The target is a bacteriophage CI repressor helix-turn-helix domain-containing protein from Flavobacteriaceae.

Target sequence: MSTILTVFGLIAQNEGITISALEKQIGASKGVLSRALKNKTDIQTKWLAALVENYPNYNPSWILMGKGPMFKPQTPDDLHPIAEDSSEYQLREKITVLEERIAALKEANEALKESNATLKELKLFLEKRISDLEGE

Starting nanobody, numbered sequentially along the chain: QVQLQESGGGLVQPGGSLRLSCAASGDTSSIDNLGWYRQSPGKQRELVATIIDDEIQLHVYSVKGRFTISRENAKNAWYLQMNSLKPEDTGVYYCHAILQRGSRSWGQGTQVTVSS

Modelled complex:
């Protein structure tokens, strides 16, 4: 089984999600990762790219070659400005994409919180109505 | 719900072997993935190996070729066979199940100490 294919299963386990959930997270059709893992077949490069985009805390060298630690260093020794303009451009682009995803997730989370609060209020109201009707 | 219980830890010399067991009870048919994790002193808990669909065995590079995750279907038990143990393998080993509905369950852990 290829190093790259193995990493999809390891990341799913470490993120605490099923393979089916990982497929959904990276935008893959149902069964794409599951069948590849079972049959030990290659996968398209786009799924590797999607994996890296959705799980940026993982070390790319570990993902691609199984070398080094699983996660990126938390405190990289890069206090000085990034001098390489191509690397800085790529990092700025990634930051922009991640910030957009964070904003979208926060908005969805707030909407779910409001829906849950509304449903809890309705549940309490209905429970009180049932209790009142039964006391009659 | 699924309850997990690890066993088989202990003290072993470098180069030795241990087999850890993870016994599951409750709704074990709902387990989608099971993984073994370890926590070394002063470090965060880290994934060691996982088995997916009770058949696809995956190991992190640091233990590949030395450790083998497996399942015994008849007993609702999972194992981690650890060979060629090194002092850096010392830590508390946990099993962790991911259920089909997305909930998770952890065991209590079993201590593995590799020292001369």
């Amino acid at each position: 089984m290829s190093t790259i294919l193995t990493v999809f299963g390891l990341i799913a386990q470490n993120e605490g999600i099923t393979i089916s959930a990982l497929e959904k997270q990276i935008g893959a059709s149902k069964g794409v990762l599951s069948r590849a893992l079972k049959n030990k077949t290659d996968i398209q490069t786009k799924w590797l790219a999607a994996l890296v985009e959705n799980y940026p805390n993982y070390n790319p060298s570990w993902i691609l070659m199984g070398k080094g630690p699983m996660f990126k260093p938390q405190t990289p020794d890069d206090l000085h400005p990034i001098a390489e303009d191509s690397s800085e451009y790529q990092l700025r682009e990634k930051i922009t994409v991640l910030e957009e995803r964070i904003a979208a997730l926060k908005e969805a989370n707030e909407a779910l919180k409001e829906s849950n609060a509304t449903l809890k209020e309705l549940k309490l109201f209905l429970e009180k109505r049932i209790s009142d009707l039964e006391g009659e | 719900q699924v309850q997990l219980q690890e066993s088989g830890g202990g003290l072993v010399q470098p180069g030795g072997s241990l087999r850890l067991s993870c016994a599951a009870s409750g709704d074990t048919s709902s387990i989608d993935n099971l993984g073994w994790y370890r926590q070394s002193p002063g470090k965060q808990r880290e994934l060691v190996a996982t088995i997916i669909d009770d058949e696809i065995q995956l190991h992190v590079y640091s233990v590949k070729g030395r450790f083998t995750i497996s399942r015994e279907n008849a007993k609702n038990a999972w194992y981690l066979q650890m060979n060629s143990l090194k002092p850096e393998d010392t830590g508390v080993y946990y099993c962790h199940a991911i259920l089909q509905r997305g909930s998770r369950s952890w065991g209590q852990g079993t201590q593995v100490t590799v020292s001369s």

All structures and binding outcomes here are computed predictions, not measurements.

## Mutant 1: L58N

L58N, in CDR2, is predicted to impair binding severely. The original leucine lies against the target's M1, T6, G9 and L10, while the asparagine mutant has no reliable placement on the target. Asparagine is similar in size but polar, and probably a poor match for this largely nonpolar patch.

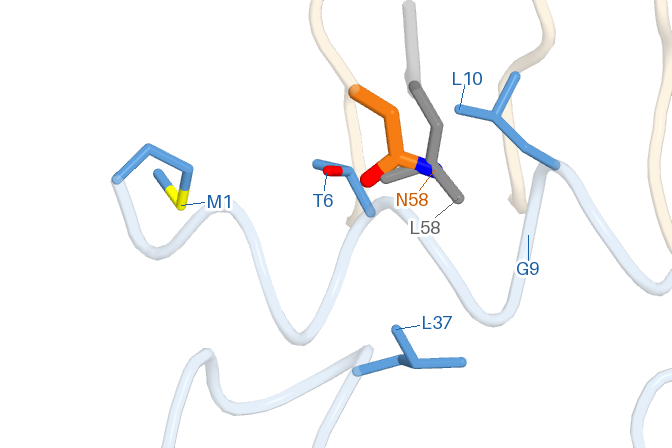
L58N near target M1, T6, G9 and L10, with the old side chain gray, the new one orange and target residues blue. Throughout, dashed lines are the polar contacts of just the one model drawn; the text goes by what most predictions agree on, which may be fewer bonds.

## Mutant 2: G35P

G35P, in CDR1, ranks worse than the starting design. The glycine only grazes target Q13, yet with proline the binding mode becomes uncertain. Proline adds bulk, restricts the backbone and removes its amide hydrogen, any of which could disturb this spot.

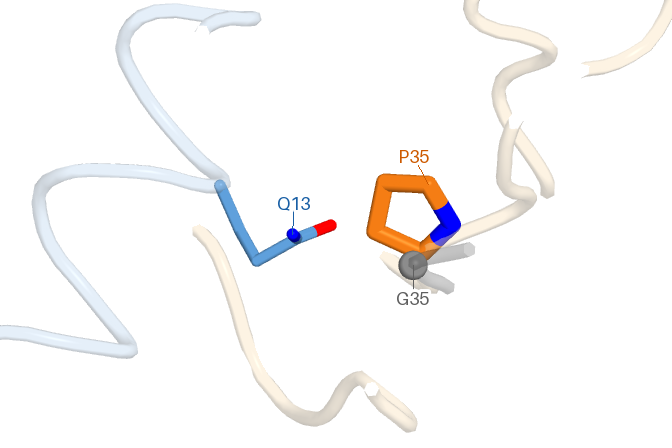
G35P beside target Q13.

## Mutant 3: L34I/G35V/I52V/L58K

L34I/G35V/I52V/L58K is a far poorer predicted binder than the starting design. Beforehand, L34 and G35 in CDR1 brush target Q13, I52 in CDR2 meets target G9 and I19, and L58 covers the patch around target T6. Afterward, no dependable complex emerges. A charge at position 58 is a plausible culprit, but the substitutions cannot be judged separately.

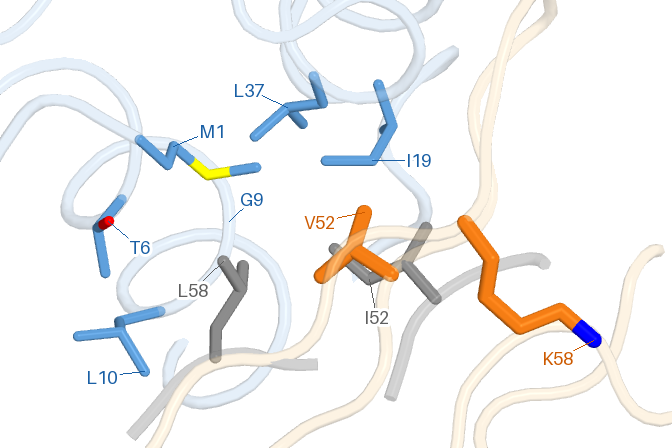
L58K and I52V laid onto the earlier design's pose, near target T6, G9, L10 and I19.

## Mutant 4: G102N

With G102N in CDR3, the modelled interface improves. Where glycine hardly reaches target G16, asparagine rests against target I17 and hydrogen-bonds to the backbone of T18. A short amide seems well suited to this target loop, whose main chain offers polar partners. This mutant becomes the running best.

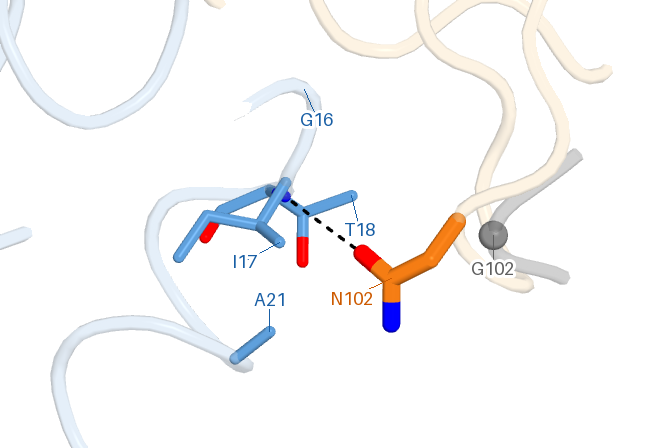
G102N with target G16, I17, T18 and A21.

## Mutant 5: N33T/G35Y/I52A/R104Y

N33T/G35Y/I52A/R104Y ranks far below the running best. It replaces N33 and R104, which hydrogen-bond to the target backbone at I17 and G16, respectively. It also trims I52, the partner of target G9 and I19, and puts a large ring at position 35 near target Q13. The mutant cannot be placed with confidence, and lost bonds, lost packing or crowding could each contribute.

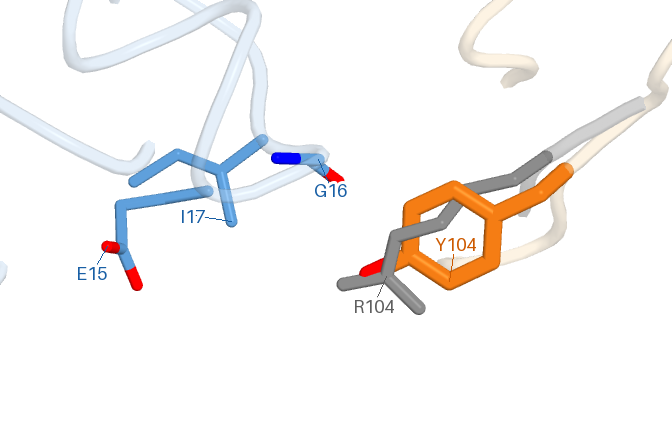
R104Y laid onto the earlier design's pose, beside target E15, G16 and I17.

## Mutant 6: I52L

The modelled interface deteriorates sharply with I52L in CDR2. Leucine touches target G9 and I19, just as isoleucine does. Elsewhere, binder E55 gains a salt bridge to target K38, while binder N33 loses its hydrogen bond to the backbone of target I17. The altered branching may shift the neighboring loops in this design, though the local contacts do not explain so large a drop.

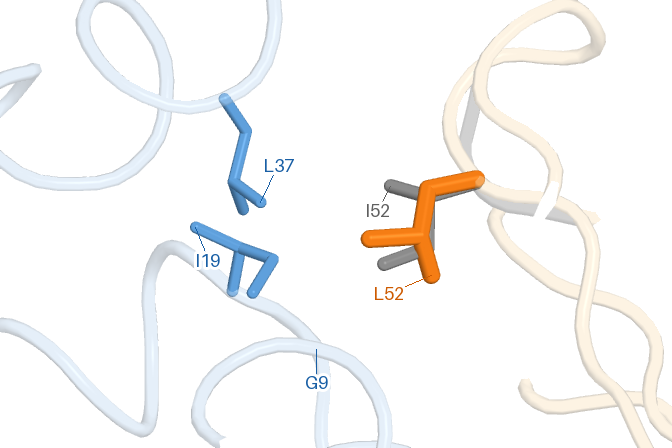
I52L among target G9, I19 and L37.

## Mutant 7: L58N

L58N, now in a design carrying G102N, is again a much poorer predicted binder. Leucine's contacts with target M1, T6, G9 and L10 give way to an uncertain binding mode. The added CDR3 contacts apparently cannot make up for losing this hydrophobic side chain.

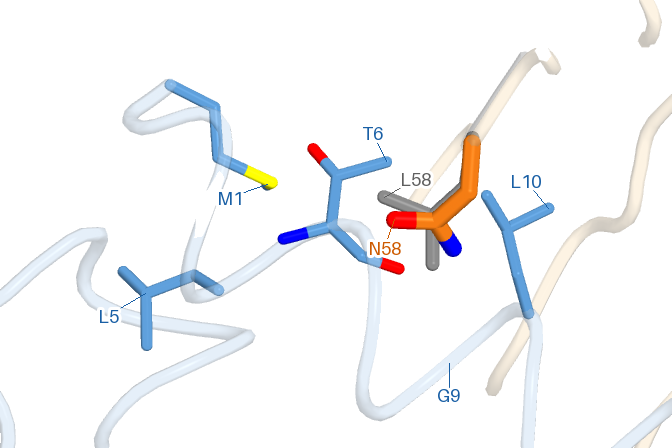
L58N with target M1, L5, T6, G9 and L10.

## Mutant 8: I98V

I98V, in CDR3, is predicted to improve binding. Isoleucine contacts target Q13, G16 and I17, whereas valine sits against G16, I17 and T18. Binder Y37 also stops leaning on target Q13. Valine keeps the branched, nonpolar character with one carbon fewer, which may fit the target loop more comfortably. I98V joins G102N in the running best.

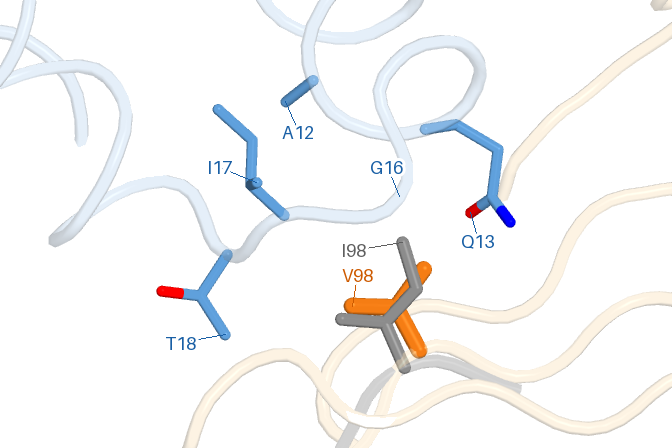
I98V alongside target Q13, G16, I17 and T18.

## Mutant 9: S30F

S30F, in CDR1, ranks about level with the running best. Neither serine nor phenylalanine makes lasting contact with the target, although binder Y37 regains its packing against target Q13. A large hydrophobic ring presumably offers little without a surface to cover, and the substitution is not kept.

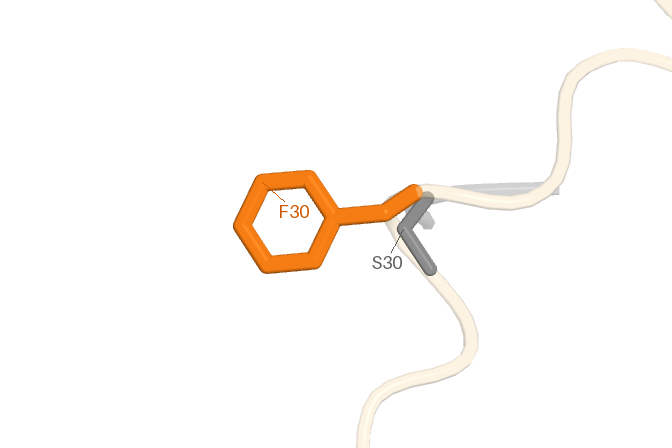
S30F, with no target residue close enough to be drawn.

## Mutant 10: L58S

L58S is predicted to impair binding greatly. In the running best, this CDR2 leucine contacts target M1, T6 and G9; serine touches T6 and L10. Binder T50 picks up target G9, but in the framework Y37 loses a hydrogen bond to target N14 and L47 loses contact with target M70. A small polar side chain likely cannot replace leucine's nonpolar surface.

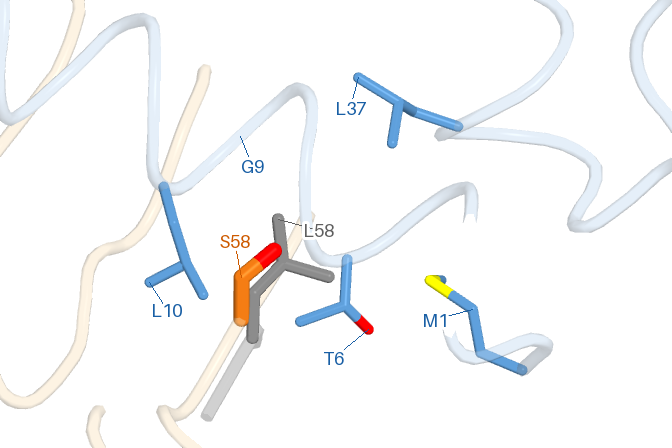
L58S near target M1, T6, G9 and L10.

## Mutant 11: L34V/I52L/I56T/V98T

L34V/I52L/I56T/V98T ranks far worse than the running best and yields no trustworthy complex. The threonines bring hydroxyl groups to where I56 meets target L37 and K38 and where V98 meets target G16 to T18, which may weaken nonpolar packing. However, L34, whose backbone hydrogen-bonds to target Q13, also changes, and I52L has already fared badly alone, so the cause is unresolved.

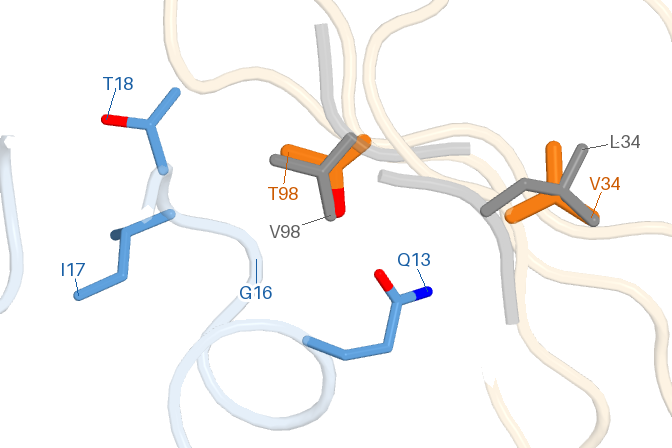
V98T and L34V with target Q13, G16, I17 and T18.

## Mutant 12: L34S/T50A/I56V/L58Q

With L34S/T50A/I56V/L58Q, the modelled interface deteriorates badly, leaving no well-defined arrangement. L34 and T50 both hydrogen-bond to target Q13 in the running best, and alanine lacks threonine's hydroxyl. Valine shortens the side chain facing target L37 and K38, while glutamine makes position 58 polar. That last change echoes earlier losses, though its share here is unknown.

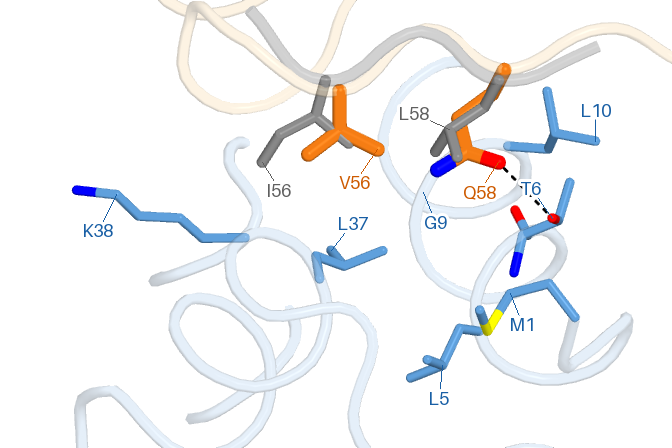
L58Q and I56V near target M1, T6, G9, L37 and K38.

## Mutant 13: G35R

G35R is a far poorer predicted binder. In the running best, this CDR1 glycine makes a backbone hydrogen bond to target Q13; with arginine, the nanobody has no reliable position. Together with the proline result, this suggests that Q13's close approach leaves little room for a side chain.

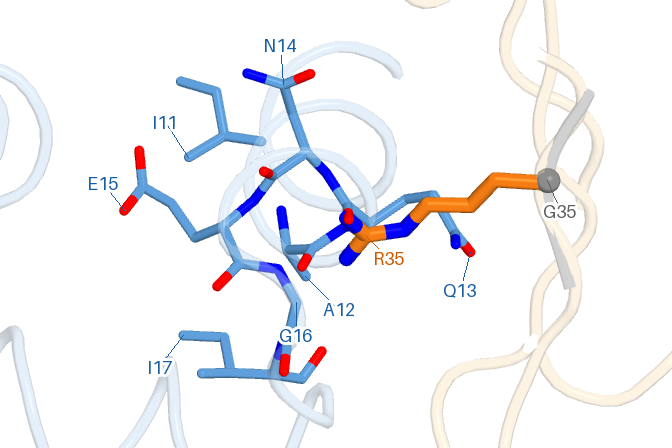
G35R laid onto the earlier design's pose, beside target residues I11 to I17.

## Mutant 14: D32T

D32T, in CDR1, leaves predicted binding essentially unchanged. Aspartate and threonine both rest against target T18, so the contact does not appear to need a negative charge. The running best keeps D32.

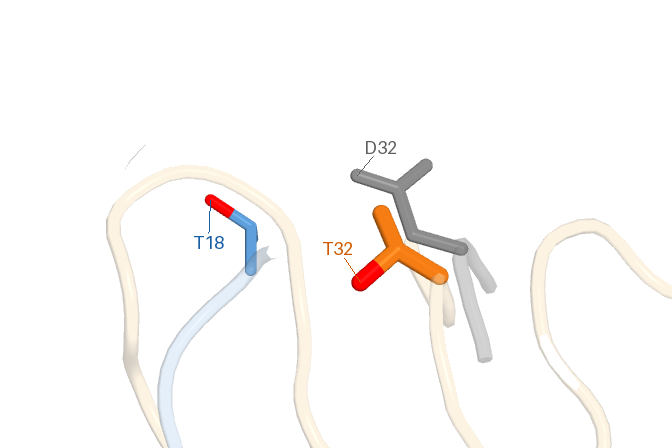
D32T next to target T18.

## Mutant 15: S29E/I52L/S103L/R104N

S29E/I52L/S103L/R104N ranks better and becomes the running best. In CDR3, S103 has no stable target contact, but leucine reaches A104 and L105 on a target helix. Nearby, binder R101 gains contact with target A104 and a salt bridge to target E107. Binder N104 retains arginine's contact with target G16 and adds a hydrogen bond to its backbone.

Position 29 still has no steady partner, and L52 keeps target I19 but loses G9. Binder N33 gains a hydrogen bond to target Q13, while binder Y37 loses one to target N14. The new helix contacts may outweigh a cost from I52L, or leucine may fit better in this setting; no single substitution can be credited.

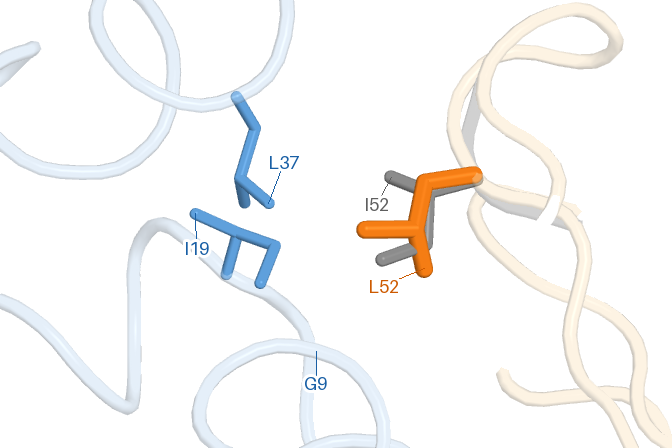
I52L near target G9, I19 and L37, with the old binder laid onto the new pose.

## The final design

The overall best carries S29E/I52L/I98V/G102N/S103L/R104N. It is a far better predicted binder than the starting nanobody, with a confidently modelled interface.

Final sequence: QVQLQESGGGLVQPGGSLRLSCAASGDTESIDNLGWYRQSPGKQRELVATILDDEIQLHVYSVKGRFTISRENAKNAWYLQMNSLKPEDTGVYYCHAVLQRNLNSWGQGTQVTVSS

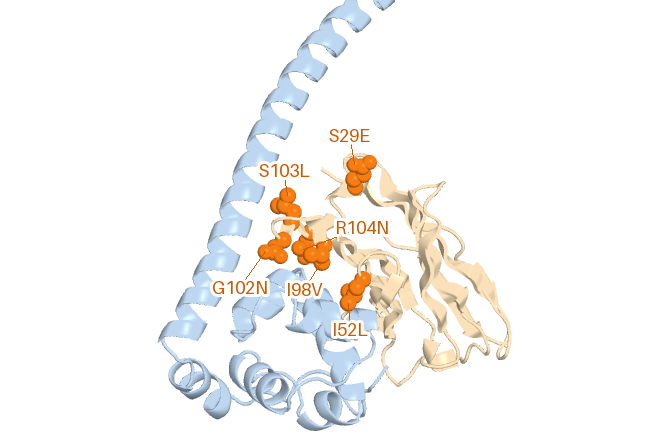
The whole final complex, with the target pale blue, the binder pale orange and side chains that differ from the start as orange spheres.

## What this target wants

The predictions favor nonpolar side chains over the target's N-terminal helix and its surroundings. Leucine at binder position 58 is the clearest case, with L47 and V60 covering target L10 and I56 meeting target L37 and K38. Position 52 is aliphatic in every running best but appears sensitive to shape and context.

Target Q13 is the polar hub, hydrogen-bonded by binder N33, L34, Y37, T50 and H96, with glycine favored at nearby position 35. Along the target's G16 to T18 loop, the models prefer a compact valine at 98 and a backbone-binding asparagine at 102. N104 adds another such bond, and L103 and binder R101 extend the interface to the helix bearing target A104 and E107, though these features are supported only as a group.

The predictions argue against polar residues at 58 and against proline or bulk at 35. They show little gain from an aromatic ring at 30 or from removing the charge at 32.